# Side-chain swaps in a minibinder against an SRPBCC domain protein

The surface covered by this 94-residue minibinder was mostly helical, with hydrophobic side chains in the middle and several basic ones around the edges. It belonged to an SRPBCC domain-containing protein from a Tissierellia bacterium.

Target sequence: MNQVILKQFDVMSDQSLVFKYFIEEDKLREWLCYEAVTDPYVDGRYELYWEPDEDHQNSTEGCRITVFEKPYLIAFDWKGPRSLDAIMNQGDPLTHVSVMLYPLAGDRTRLILQHSGFGEGEDWQRARMFFNQAWELALQRLVKLFEK

Starting binder: RKLDSSEVSLGPVLYDFEDGEVTGIKAVVLILDFVVPLDEDDITEIKKNDDNTYTVKFRVDVEDEDGKIRTFIIELTVKKGKPTPTVEVEELDN

In silico complex, binder last:
């Protein structure tokens, strides 16, 4: 049973700039979320918001950076949308995302994303299915930002 | 019946904007217990709004665990350059 989401994309930009798209608030708003609050260090905030909702139910509020090795590796806790709150967002434990970057020739960057910590059962299968597709689409949007 | 915000979660929406028209739409929506991928084949209507947004309407049929077909109308409102569109979902009687 595969409980891990794994994505690989090549981005037409250098890794220092690609890394900024995972940590800088204005750059995160270009491809991933409505609003972001981040602190660029281990145990810094990684709080992304997908709508101007005062309840913050569709957000990663409370999530923290777990690894910060600029410009190679960033990792953080993750939360799901409100309909998945009961399984994903209780902190026992949260799911976890890691993003590894390494350079390719021609000022290109290989991006590898791993999302792990999905549990067992039908609710977790739906969560994994949702995020597998969600990461695919979001990362394709990121890739498209650097294409002409 | 129109589903409320606790019953629907919109994932990312990928699209192109060419010559004033929205193309290449792909999305994923979590509706109740269903993970629903959407693409251009599911579109029934596209409307350009006065505020430079576009409303894209989709129709999908999903099969539940009992074999019953449930039909949803999904309406996305997108704006060029904005990654977080809005969603409305209605279930039709079958």
């Amino acid at each position: 049973m595969n409980q891990v989401i794994l994505k690989q994309f090549d981005v037409m930009s250098d890794q220092s700039l690609v890394f900024k798209y995972f940590i800088e608030e204005d750059k995160l708003r270009e491809w991933l979320c409505y609003e972001a609050v981040t602190d660029p260090y281990v145990d810094g905030r990684y709080e992304l918001y997908w709508e101007p909702d005062e309840d913050h139910q569709n957000s990663t509020e409370g999530c923290r950076i777990t690894v910060f090795e600029k410009p190679y590796l960033i990792a953080f806790d993750w939360k799901g949308p409100r309909s998945l709150d009961a399984i994903m967002n209780q902190g026992d434990p949260l799911t976890h995302v890691s993003v590894m970057l390494y350079p390719l020739a021609g000022d290109r960057t290989r991006l590898i994303l791993q999302h792990s910590g999905f549990g067992e059962g039908e609710d977790w299968q739906r969560a994994r299915m949702f995020f597998n597709q969600a990461w695919e689409l979001a990362l394709q949007r990121l890739v498209k930002l650097f294409e002409k | 019946r129109k589903l409320d915000s606790s019953e629907v979660s919109l994932g990312p929406v990928l699209y192109d904007f060419e010559d004033g028209e929205v193309t290449g739409i792909k999305a994923v929506v979590l509706i109740l217990d269903f993970v629903v991928p959407l693409d251009e084949d599911d579109i029934t209507e596209i409307k350009k709004n006065d505020d430079n947004t576009y409303t894209v309407k989709f129709r999908v049929d999903v099969e539940d665990e009992d074999g019953k077909i449930r039909t949803f109308i999904i309406e996305l409102t997108v704006k060029k350059g904005k990654p977080t569109p809005t969603v409305e979902v209605e279930e039709l009687d079958n």

The main stretch of the site ran from target Arg126 through Phe130 and Leu137 to Lys144, flanked by residues 29 to 34 and a loop at 81 to 84. A script chose the swaps, and each step was compared with the running best. All structures and all shifts in binding were computed, and none was checked by experiment.

## 1. Ser6 to Lys, Glu65 to Pro

Predicted binding was essentially unchanged. Binder loop residue 6 only grazed target Arg82 and Ser83, whether as serine or lysine. Binder Glu65 had sat near the like-charged target Glu122, whereas proline made no lasting contact. Removing that possible repulsion brought no net benefit in this pairing, so the starting design remained the running best.

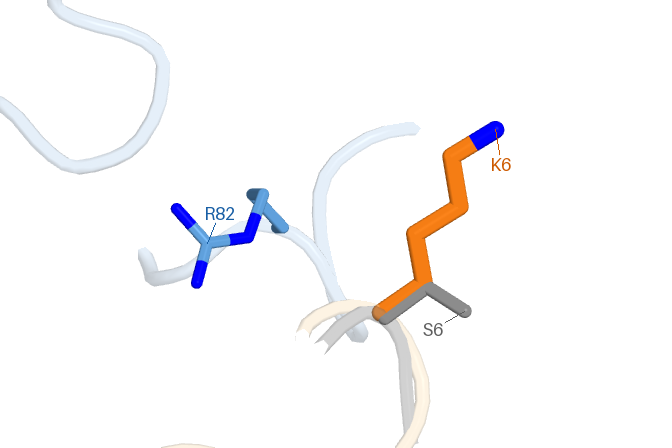
Ser6 to Lys beside target Arg82, with the old side chain in gray, the new one in orange and the target in blue. Only one of the repeated predictions is pictured each time, with dashes for its possible hydrogen bonds; a bond that most other predictions lack is treated as absent in the text.

## 2. Leu14 to Tyr, Asp16 to Tyr

This variant was expected to be a much weaker binder. On the binder's second strand, Leu14 had rested against target Gln140, Arg141 and Lys144, and Asp16 had formed a salt bridge with Lys144. With the tyrosines, the binder could not be placed reliably. Extra bulk at 14, lost charge at 16 or both could have been responsible, and the pair was dropped.

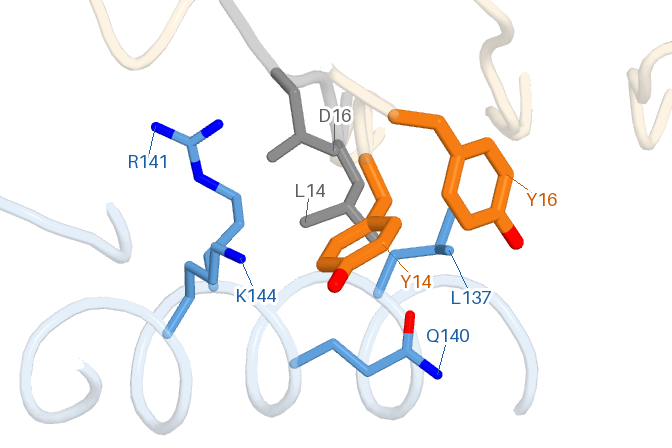
Leu14 to Tyr and Asp16 to Tyr, with target Leu137, Gln140, Arg141 and Lys144.

## 3. Tyr15 to Asp

The modelled interaction got stronger. Binder Tyr15, on the same strand, had offered a backbone hydrogen bond to target Lys144. Aspartate kept that bond and added a salt bridge with target Arg141, although binder Leu14 lost touch with Lys144. A carboxylate suits this basic end of the helix, and the new charge pair probably explained the gain. This design became the running best.

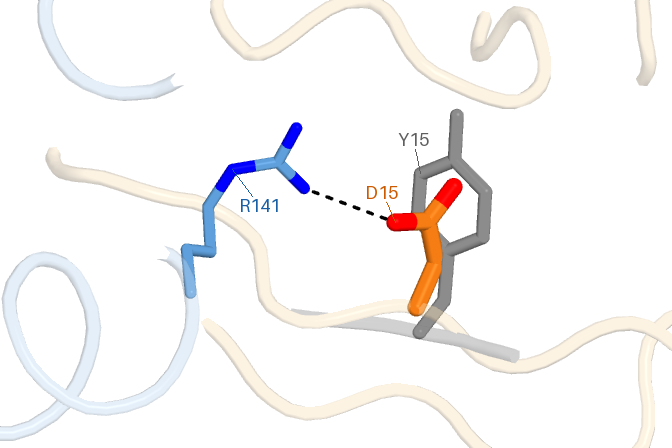
Tyr15 to Asp next to target Arg141.

## 4. Ser6 to Glu, Pro12 to His

Together these swaps were predicted to impair binding severely. Binder Ser6 had lain against target Arg82, and the loop residue Pro12 against target Ala134 and Ala138. The variant had no trustworthy docked arrangement and was discarded. Alanines allow a close approach, so a larger, polar histidine may have fitted poorly where the compact proline had been, though its effect was not separated from that of Glu6.

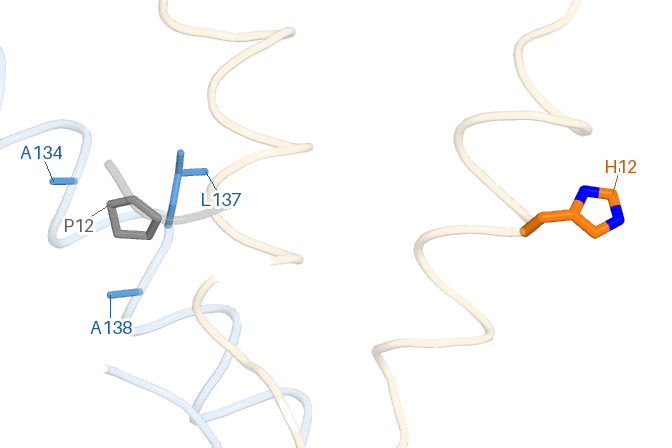
Pro12 to His, overlaid on the earlier pose, with target Ala134, Leu137 and Ala138.

## 5. Val13 to Ala, Pro83 to Phe

Predicted binding was far weaker, and neither swap was kept. Binder Val13 had hydrogen-bonded to target Arg141 through its backbone, while binder Pro83 had nestled against target Glu30, Trp31 and Leu32. No dependable pose emerged for the variant. Alanine can in principle make the same backbone bond, which made the bulkier, less constrained Phe83 the likelier cause, though an unproven one.

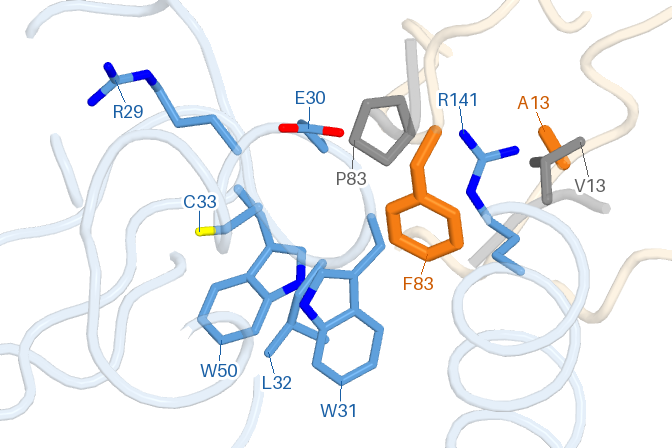
Pro83 to Phe and Val13 to Ala, overlaid on the earlier pose, with target Arg29 through Cys33, Trp50 and Arg141.

## 6. Leu14 to Tyr, Asp33 to Ser

The modelled interaction got much weaker. Binder Leu14 had touched target Leu137, Gln140 and Arg141, and the loop residue Asp33 had both leaned on target Arg126 and formed a salt bridge with it. The variant's position on the target was uncertain, and it was set aside. Tyr14 had also appeared in step 2, hinting that the ring fitted badly, but serine's lack of charge was another plausible explanation.

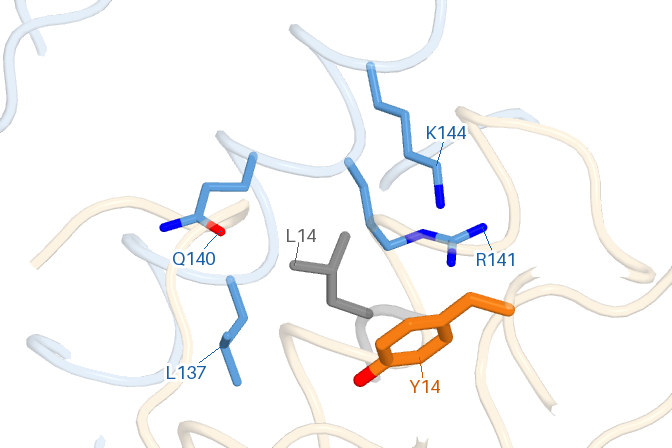
Leu14 to Tyr, overlaid on the earlier pose, with target Leu137, Gln140, Arg141 and Lys144.

## 7. Gly24 to Ser

Predicted binding stayed about level. Neither residue at this position on the binder's third strand made persistent contact with the target, so the added hydroxyl apparently had little to offer the interface. The running best kept its glycine.

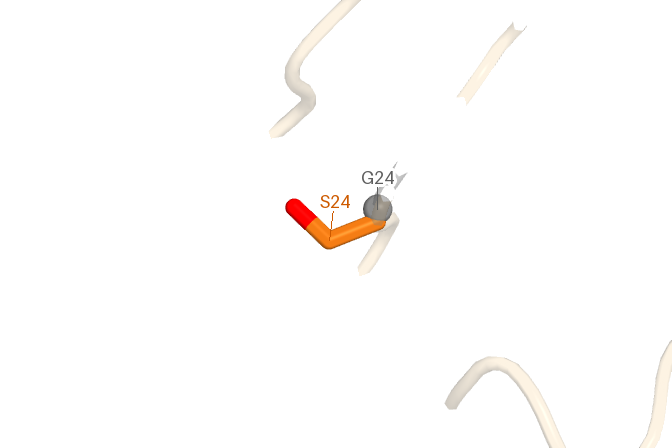
Gly24 to Ser, with no target residue near enough to draw.

## 8. Asp66 to Asn, Lys79 to Glu

This pair was predicted to improve binding. Binder residue 66 sat in a loop and 79 in a strand, and neither had a stable target contact before or after. The contacts therefore did not explain the gain, and neither swap could be credited alone. Both joined Asp15 in the running best.

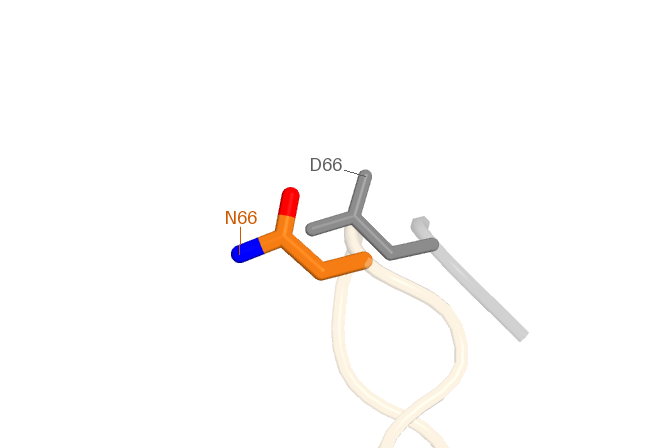
Asp66 to Asn, with no target residue within drawing range.

## 9. Leu14 to Ala, Pro83 to Thr

The result was expected to be a weaker binder. Ala14 only brushed target Leu137 and Arg141, where leucine had lain against both as well as Gln140. Binder Thr83 stayed against target Glu30 and Trp31 and hydrogen-bonded to the backbone of Arg29 and Cys33, but lacked proline's contact with Arg141.

Packing also shifted nearby: binder Pro12 and Val28 picked up target Leu137, while binder Lys26 lost it. The new hydrogen bonds seemingly did not make up for the lost packing, and both swaps were rejected.

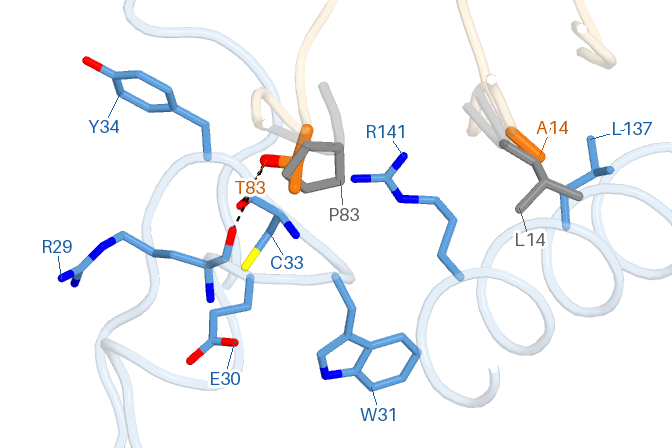
Pro83 to Thr and Leu14 to Ala, with target Arg29, Glu30, Trp31, Cys33, Tyr34, Leu137 and Arg141.

## 10. Asp33 to Thr, Lys82 to Ile

Predicted binding fell sharply. Binder Asp33 had paired with target Arg126, and the backbone of binder Lys82 had hydrogen-bonded to target Arg141. The variant could not be docked with any certainty and went no further. As in step 6, a neutral residue at 33 accompanied a large loss, although the branched isoleucine might also have disturbed the loop at 82.

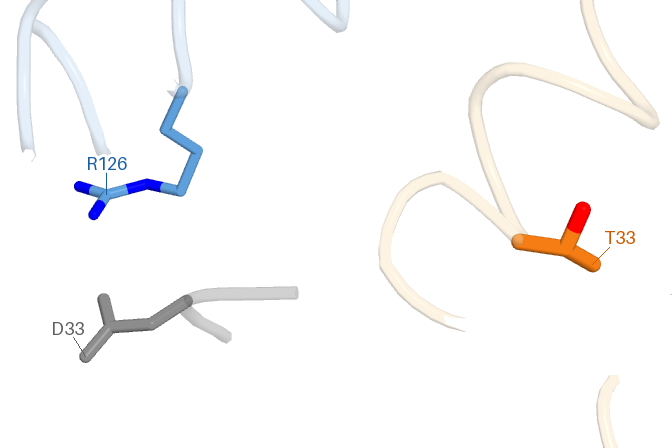
Asp33 to Thr, overlaid on the earlier pose, beside target Arg126.

## 11. Phe34 to Leu, Pro37 to Gly

These swaps were predicted to weaken binding greatly. Both sat on the binder's fourth strand, where Phe34 had only skimmed target Arg126 and Pro37 target Gln133. Such light contacts did not account for the loss of a reliable pose. A smaller side chain and a flexible glycine may have loosened the strand, whose Val35 lay against the target. The running best stood.

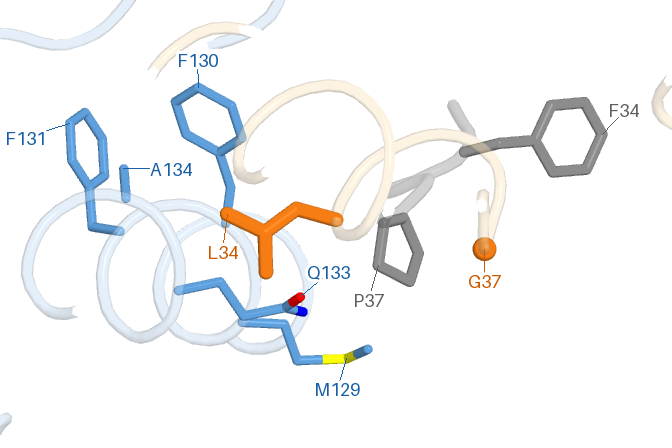
Phe34 to Leu and Pro37 to Gly, overlaid on the earlier pose, with target Met129, Phe130, Phe131, Gln133 and Ala134.

## 12. Asp15 to Glu, Lys82 to Arg

Although both swaps conserved charge, the modelled interaction got weaker. Binder Glu15 retained the salt bridge with target Arg141 and the backbone bond to Lys144. Binder Arg82 lost the backbone bond to Arg141 and merely brushed that residue and target Tyr34, while binder Leu14 came away from target Leu137. Either the longer acid or the altered loop may have shifted the fit, and neither was adopted.

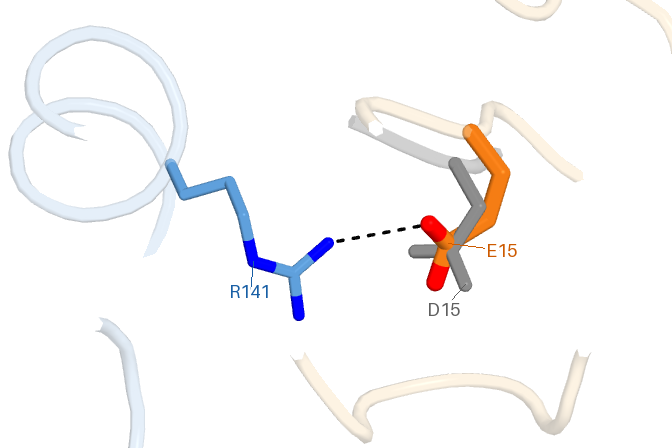
Asp15 to Glu beside target Arg141.

## 13. Lys26 to Arg, Val28 to Met

This design was inferior by the score and was not kept. On the binder's third strand, Arg26 maintained contact with target Leu137 and added a hydrogen bond to Gln140. Met28 still met target Phe130 and Gln133 but lost valine's contact with Ala134, and binder Thr84 parted from target Tyr34. Compact valine may have suited the helix face better, though the two swaps were not tested separately.

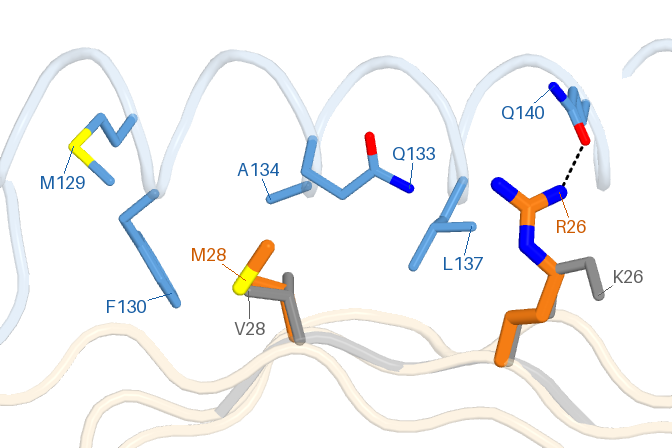
Val28 to Met and Lys26 to Arg, with target Met129, Phe130, Gln133, Ala134, Leu137 and Gln140.

## 14. Asp15 to Asn

Predicted binding was weaker. Binder Asn15 kept the backbone bond to target Lys144, but the salt bridge with Arg141 became an ordinary hydrogen bond, and packing around target Leu137 was rearranged. Because asparagine is nearly the same size as aspartate, this single swap supported the inference from step 3 that the charge mattered. Asp15 stayed.

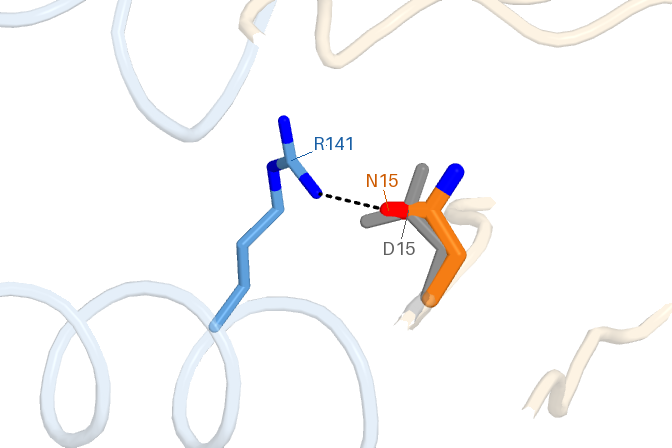
Asp15 to Asn beside target Arg141.

## 15. Leu10 to Val, Pro37 to Phe

This variant was expected to be a stronger binder. Binder Leu10, on the first strand, had lightly touched target Trp50 and Asn58, whereas valine lightly touched Phe130. Binder Phe37 settled against target Gln133, which proline had hardly reached, and binder Gly81 gained a backbone hydrogen bond to target Arg141. The ring's broader surface was a plausible contributor, but Val10 could also have helped. Both were carried forward.

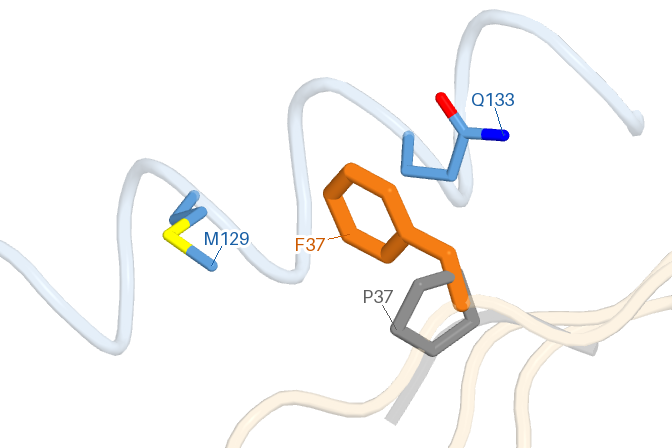
Pro37 to Phe with target Met129 and Gln133.

## What the predictions favored

The best design overall came from step 15 and combined Val10, Asp15, Phe37, Asn66 and Glu79. Its predicted binding was far stronger than that of the start, and its interface was modelled with confidence.

Final binder: RKLDSSEVSVGPVLDDFEDGEVTGIKAVVLILDFVVFLDEDDITEIKKNDDNTYTVKFRVDVEDENGKIRTFIIELTVEKGKPTPTVEVEELDN

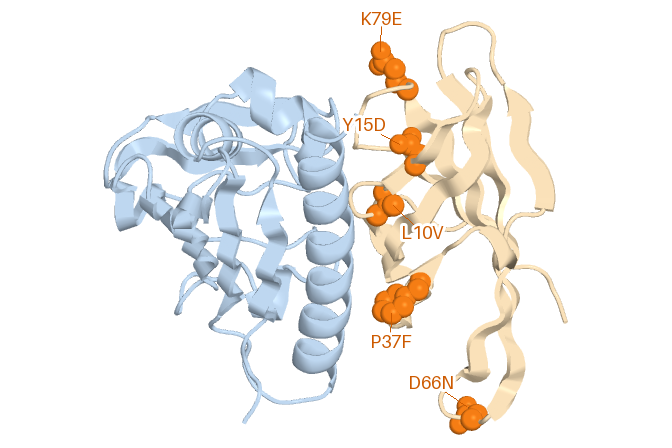
The final complex, with the target in pale blue, the binder in pale orange and side chains that differ from the start as orange spheres.

At the basic end of the target helix, the predictions favored aspartates at binder positions 15 and 16, facing Arg141 and Lys144. The evidence was clearest at 15, where single swaps placed aspartate above tyrosine and asparagine. Target Arg141 also bonded to the backbone of binder residues 13, 81 and 82, which argued for preserving those loop shapes.

Along the helix face from target Met129 to Ala138, the favored binder presented small or medium nonpolar side chains at Pro12, Leu14, Val28, Leu30 and Val35, with room for a ring at 37 against Gln133. Binder Pro83 and Thr84 covered the patch from target Arg29 to Tyr34. Binder Asp33 looked worth retaining beside target Arg126, although in the final model it made a backbone hydrogen bond in place of the salt bridge and lay near the like-charged target Asp123.

The changes to avoid, judging mostly from paired swaps, were bulkier residues at binder positions 12, 14, 28 and 83, alanine at 14, threonine at 83, glycine at 37, replacement of Lys82, and loss of the acid at 15, 16 or 33.